Substitutions in a nanobody designed against a Micromonosporaceae colicin/pyocin immunity protein

Target sequence (possibly one domain of the protein): MDVGDDTKGRALELVRLLRDPRLPDSETDSLLVELVRITRCPHVSDLMFFRDPSLSDQEVVEQALSYRPFT

Starting nanobody: QVQLVESGGGLVQAGGSLRLSCAASGYSISSYYMGWYRQAPGKERELVAGILSSGSITYYADSVKGRFTISRDNAKNTVYLQMNSLKPEDTAVYYCAAIDARNLNSRYWGQGTQVTVSS

Structure prediction before any mutation:
Amino acid sequence: MDVGDDTKGRALELVRLLRDPRLPDSETDSLLVELVRITRCPHVSDLMFFRDPSLSDQEVVEQALSYRPFT
Amino acid sequence: QVQLVESGGGLVQAGGSLRLSCAASGYSISSYYMGWYRQAPGKERELVAGILSSGSITYYADSVKGRFTISRDNAKNTVYLQMNSLKPEDTAVYYCAAIDARNLNSRYWGQGTQVTVSS
């Protein structure tokens, strides 16, 4: 089992869930906390919702996993 | 269509505070994610703060966390950015944006308001 593949797959699932406009508000915070934890990227909300032009789900995951906090 | 007008910018000394307002007309912002972006001379526009349509989820850039607060008042169709402990590095044109929660490529921009922080 490749840990990177497992993490990437879960991150992609979380992005898809968070971007669904029908997601209940009660679930949003916990899913976002998990996504930040597994990608180690505190800026994933920016990537998902605020980039112009918008990023694909895959681009969000790839950029979040590439995040370097002290560069 | 949505029109956004920013106000509240100006010149302020380092350590001071400003409150930016972004008033929307044409549509209700209740179904929009709202963001404050800034662009300093010679730099790319960057997200400063964002707030989802419900208002309970917010995002802040690391450089402003703890100093800036985004809020929204859907009844007044307005979003705010409270900027405290301002630094010269915060000098920029600040833009408000409304982002359609159902189509993230559908977004509207204000014309911007200048914030200048003197040392």

The site centred on target F49 and F50, which the binder surrounded with Y33, L47, L52, I99 and L104. Binder Y37 and R107 hydrogen-bonded to the target backbone there. Around this patch, binder Y59 and D62 engaged target H43, binder I57 lay against target T28 and D29, and CDR3 reached target P21 and S54.

All structures and outcomes described here were computed, and none was measured experimentally. Residues are numbered sequentially along each chain, not by an antibody scheme. Substitutions always refer to the binder, and each mutant was made from the running best and compared with it.

(1) Y33K+L52S replaced a CDR1 tyrosine and a CDR2 leucine that both rested on target F49 and F50. The mutant scored far below the starting design. It had no reliable bound structure, but removing two nonpolar contacts from the phenylalanines at once was a plausible cause.

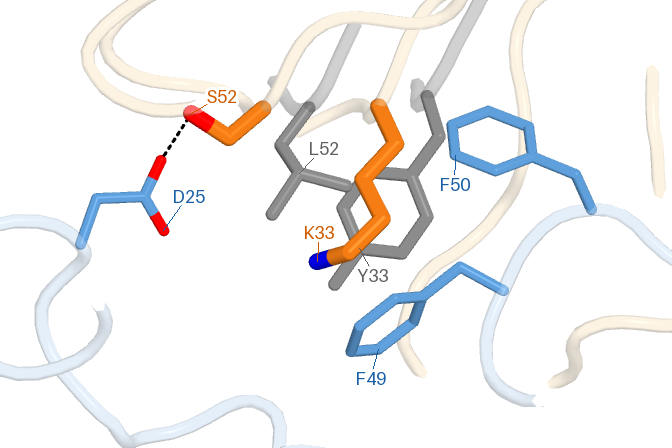
Y33K+L52S near target D25, F49 and F50, with old side chains in gray, new ones in orange and target residues in blue. The close-ups each come from a single predicted structure, whose polar contacts are dashed; the text goes by what most predictions agree on, which may be fewer bonds.

(2) I57V+Y59N+L104W altered three contacts: I57 (CDR2) with target T28 and D29, Y59 (CDR2) with target H43 and D46, and L104 (CDR3) with target F49. Predicted binding was weaker. The complex could not be modelled with confidence, and the loss could not be assigned to one substitution.

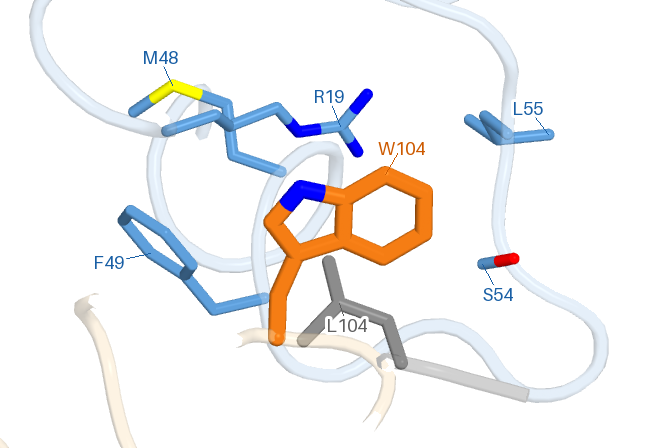
L104W with target R19, M48, F49, S54 and L55.

(3) R107H changed the CDR3 arginine that hydrogen-bonded to the backbone of target F50 and R51 and lay against target D52. This mutant underperformed in silico, and its placement was uncertain. Histidine, shorter and mostly uncharged, probably could not reproduce those bonds or complement the aspartate.

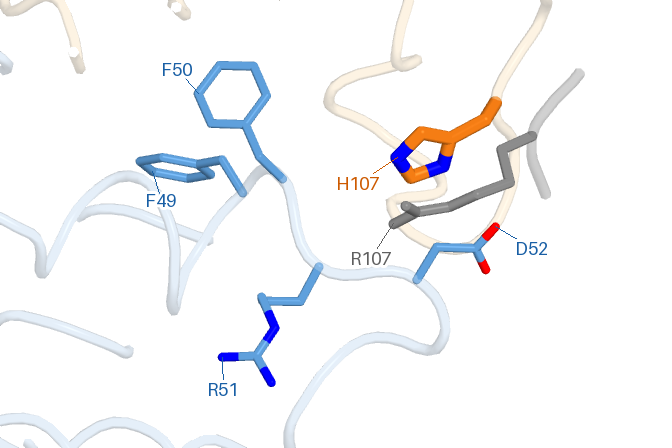
R107H beside target F49, F50, R51 and D52.

(4) G50L added a branched, nonpolar side chain at a CDR2 glycine that only grazed target F50. Predicted binding was much weaker, and no dependable pose emerged. The leucine may have taken up space needed by the target's ring.

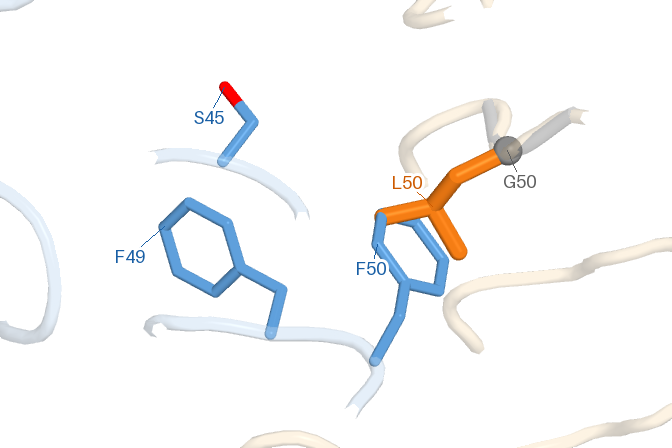
G50L superimposed on the earlier design's pose, with target S45, F49 and F50.

(5) G50N placed a polar amide at the same glycine next to target F50. The mutant was far inferior by the score, again without a settled pose. Similar losses with polar and nonpolar residues suggested a lack of room.

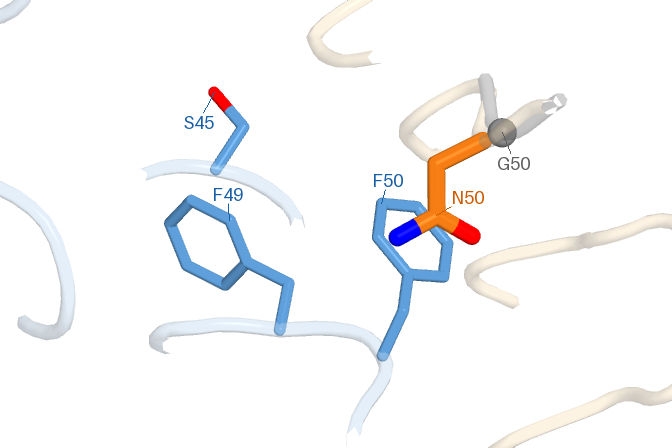
G50N overlaid on the earlier design's pose, near target S45, F49 and F50.

(6) G50I+L104M changed that glycine together with the CDR3 leucine touching target F49. The pair was predicted to diminish binding greatly. No trustworthy contacts were available, but crowding at binder position 50 could have accounted for the result, leaving the effect of methionine unknown.

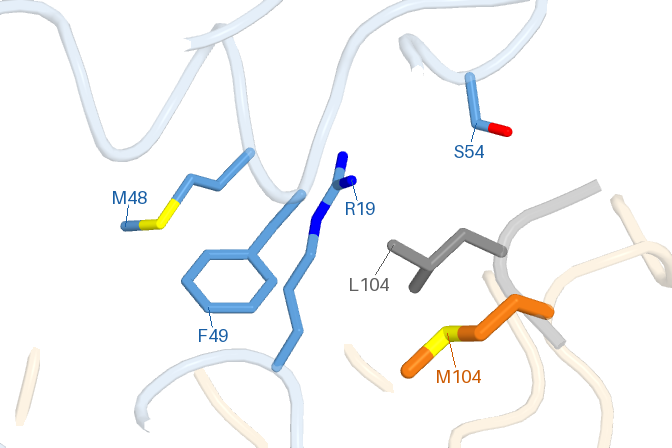
L104M placed on the earlier design's pose, with target R19, M48, F49 and S54.

(7) Y33L+Y59I made two tyrosines aliphatic. Y33 had covered target F49 and F50, while Y59 had hydrogen-bonded to target H43 and leaned on it and on D46. The mutant scored below the running best, still the starting design. L33 kept both phenylalanine contacts, and I59 met target S45, D46 and F50 but no longer H43. Losing the histidine contact may have contributed, although neither substitution was tested alone.

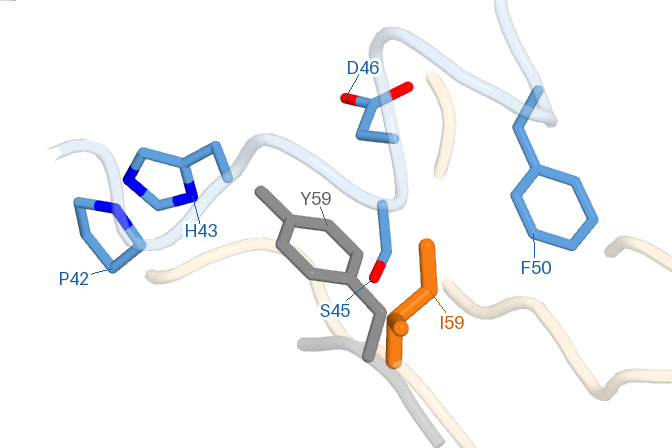
Y59I among target P42, H43, S45, D46 and F50.

(8) S53A+G55K+R102Y changed two CDR2 residues with no persistent target contact and a CDR3 arginine resting on target P21. The mutant outperformed the starting design in silico and became the running best, with all three substitutions retained. K55 formed a salt bridge with target D25, touched target T28 and hydrogen-bonded to the backbone of target L23. Y102 kept the proline contact, and A53 remained unengaged. The long, cationic lysine seemed the likeliest contributor, though this mutant did not isolate it.

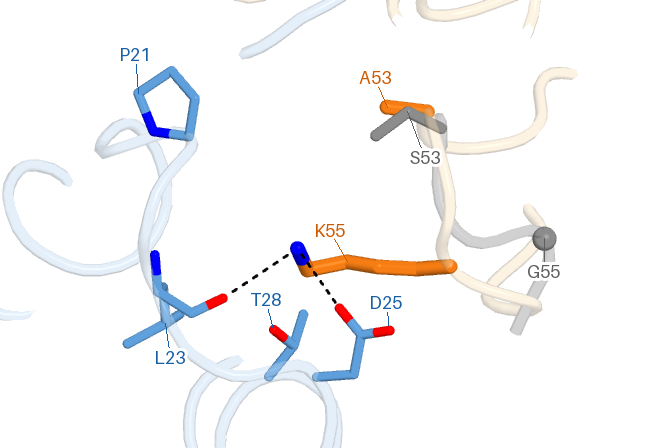
G55K+S53A with target P21, L23, D25 and T28, the previous binder overlaid on the mutant's pose.

(9) S31E+I57T replaced a CDR1 serine lacking stable target contact and the CDR2 isoleucine that now lay against target T28, D29 and L32. Predicted binding was stronger, and both substitutions were carried forward. T57 hydrogen-bonded to target D29, while E31 found no steady partner. A small hydroxyl side chain may have suited this acidic spot better than a hydrocarbon, but the two effects were not separated.

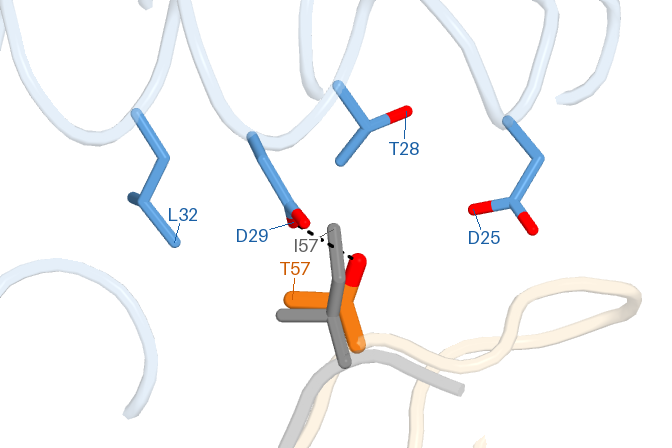
I57T facing target D25, T28, D29 and L32.

(10) I51A+Y59N shortened two CDR2 residues: I51, in marginal contact with target F50, and Y59, which hydrogen-bonded to target H43 and covered target H43, S45 and D46. The mutant scored far below the running best. A51 remained marginal, and N59 merely brushed target P42, S45 and D46, although binder L104 regained contact with target F49. Asparagine was probably too short to stand in for tyrosine, and I51A may also have loosened the loop.

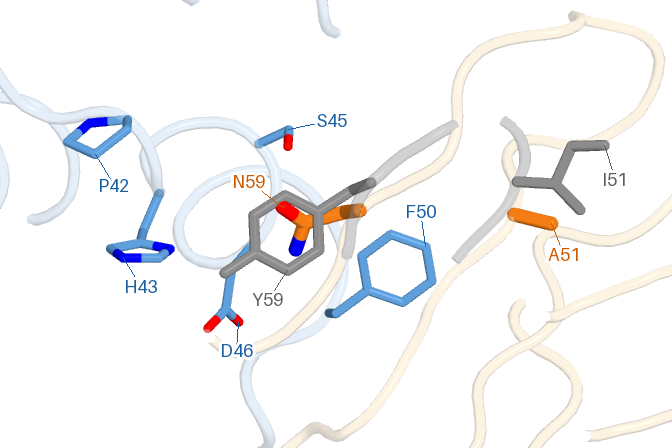
Y59N+I51A near target P42, H43, S45, D46 and F50.

(11) K55G removed the lysine that bonded to the backbone of target L23 and lay along target D25 and T28. This reversion was predicted to diminish binding sharply. Glycine made no lasting target contact, and as a single change it supported the inference that the lysine mattered in mutant 8.

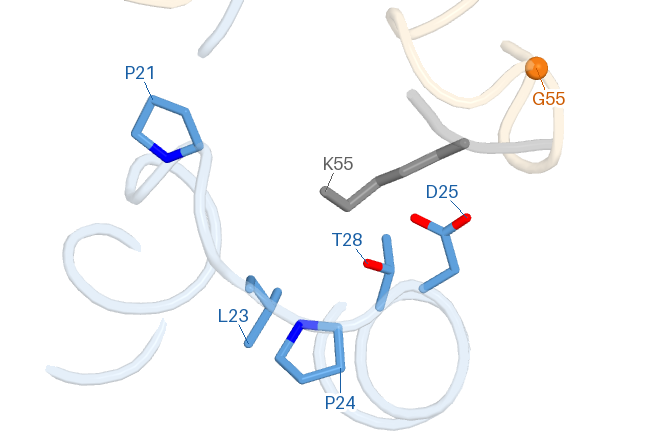
K55G with target P21, L23, P24, D25 and T28.

(12) R107E reversed the charge of the arginine that bonded to the backbone of target F50 and R51 beside target D52. The mutant was inferior by the score. E107 still touched the aspartate, bringing two negative charges together, and the backbone bonds were gone. Both effects probably contributed.

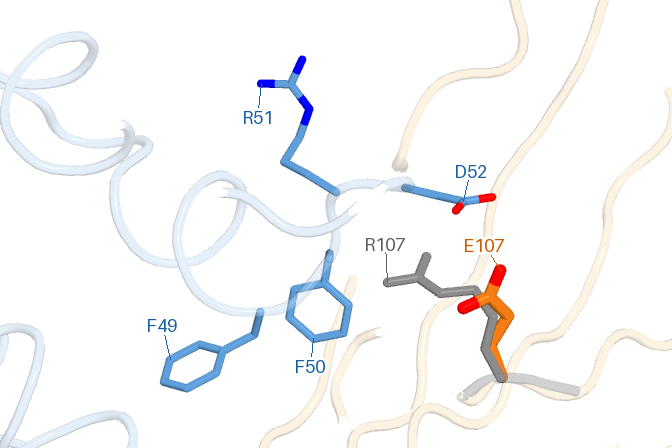
R107E next to target F49, F50, R51 and D52.

(13) K55G+S56R removed the lysine contacting target L23, D25 and T28 and put arginine at the adjacent serine, which had only skimmed target D25. The mutant underperformed the running best in silico. G55 was again unengaged, but R56 settled against target D25, and binder S54 gained a hydrogen bond to that aspartate. The loss was milder than with K55G alone, suggesting that a neighbouring cation compensated in part.

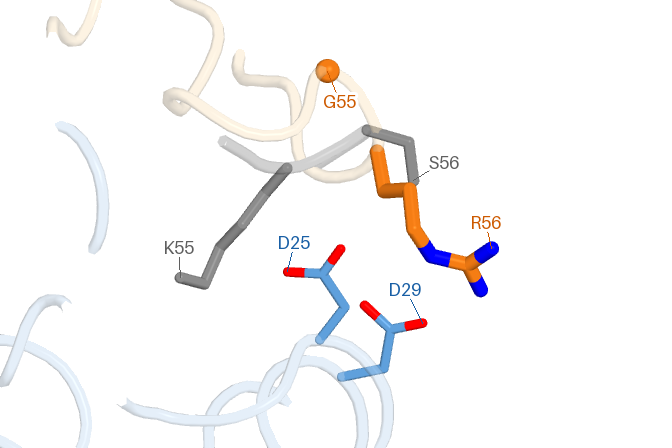
K55G+S56R with target D25 and D29, the previous binder superimposed on the mutant's pose.

(14) K55D+T57S+N105Y changed three hydrogen-bonding residues, whose respective partners were the backbone of target L23, target D29 and, for N105 in CDR3, target S54. Predicted binding was far weaker, with no reliable pose. An aspartate facing target D25 was likely to be repelled, though the other substitutions could have added to the loss.

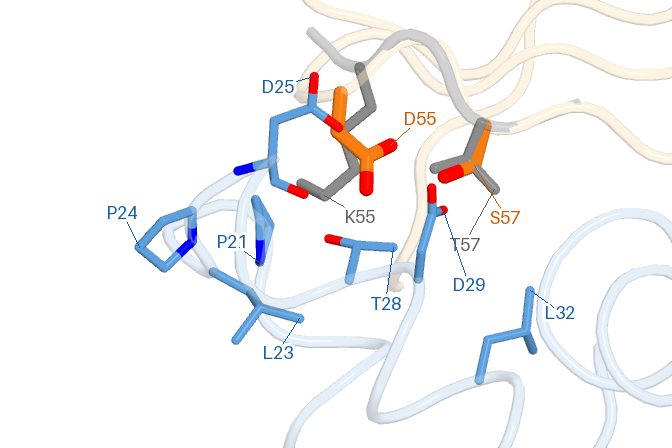
K55D+T57S laid onto the earlier design's pose, with target residues including L23, D25, T28 and D29.

(15) Y33W enlarged the CDR1 aromatic residue lying on target F49 and F50. It scored far below the running best. Tryptophan still touched both phenylalanines, so the contacts did not explain the result; excess bulk was one possibility.

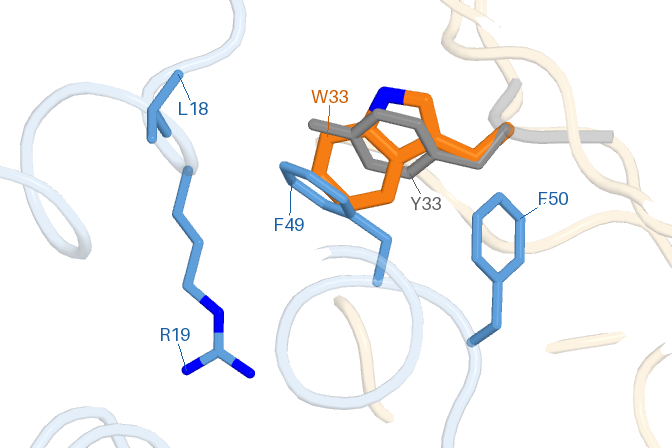
Y33W with target L18, R19, F49 and F50.

(16) Y33N exchanged the same tyrosine on target F49 and F50 for a small amide. The substitution was predicted to boost binding and was kept. N33 touched only target F50, so no added contact at this position explained the gain. A compact, neutral residue may have let the surrounding loops seat better. This would fit the tryptophan result, while lysine and leucine had been tried here only alongside other substitutions.

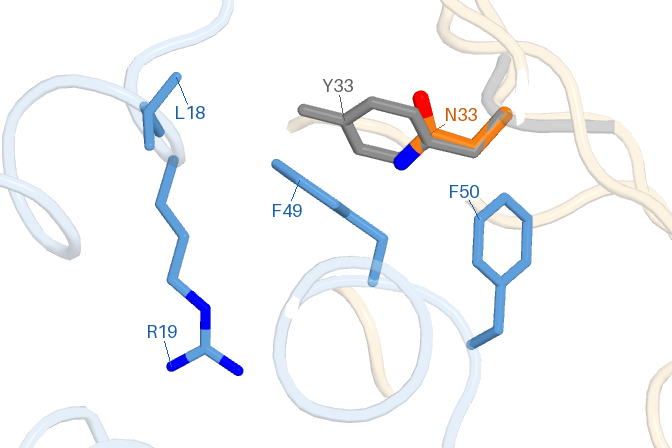
Y33N with target L18, R19, F49 and F50.

The best design overall was mutant 16, which carried S31E+Y33N+S53A+G55K+I57T+R102Y. It scored far above the starting design, and its interface was predicted with confidence.

Final nanobody: QVQLVESGGGLVQAGGSLRLSCAASGYSISEYNMGWYRQAPGKERELVAGILASKSTTYYADSVKGRFTISRDNAKNTVYLQMNSLKPEDTAVYYCAAIDAYNLNSRYWGQGTQVTVSS

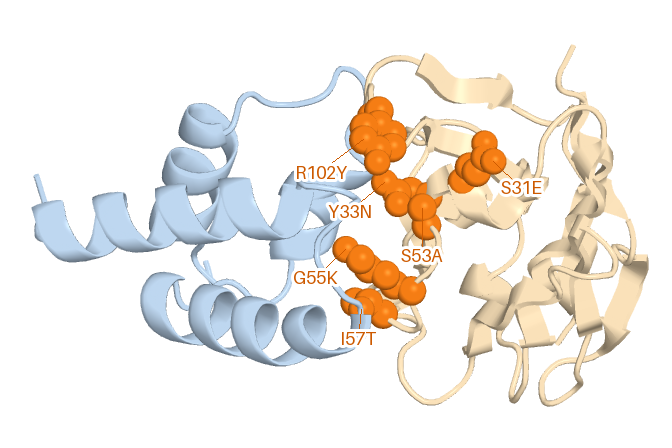
The whole final complex, with the target in pale blue, the binder in pale orange and side chains that differ from the start as orange spheres.

The predictions favored a binder that enclosed the target's F49 and F50 patch without crowding it, using nonpolar L47, L52 and I99, glycine at position 50 and a small, neutral asparagine at 33. Around this core they favored polar partners: binder K55 reaching target L23 and D25, binder R107 bonding to the target backbone beside D52, and probably binder Y59 at target H43 and binder T57 at target D29, although these last two were never varied alone. Binder Y37, S56, D62 and N105 supplied further hydrogen bonds whose individual worth was not established. The predictions disfavored bulky side chains at binder position 50, tryptophan at 33, shorter replacements for the tyrosine at 59, and loss or reversal of the positive charge at 55 or 107.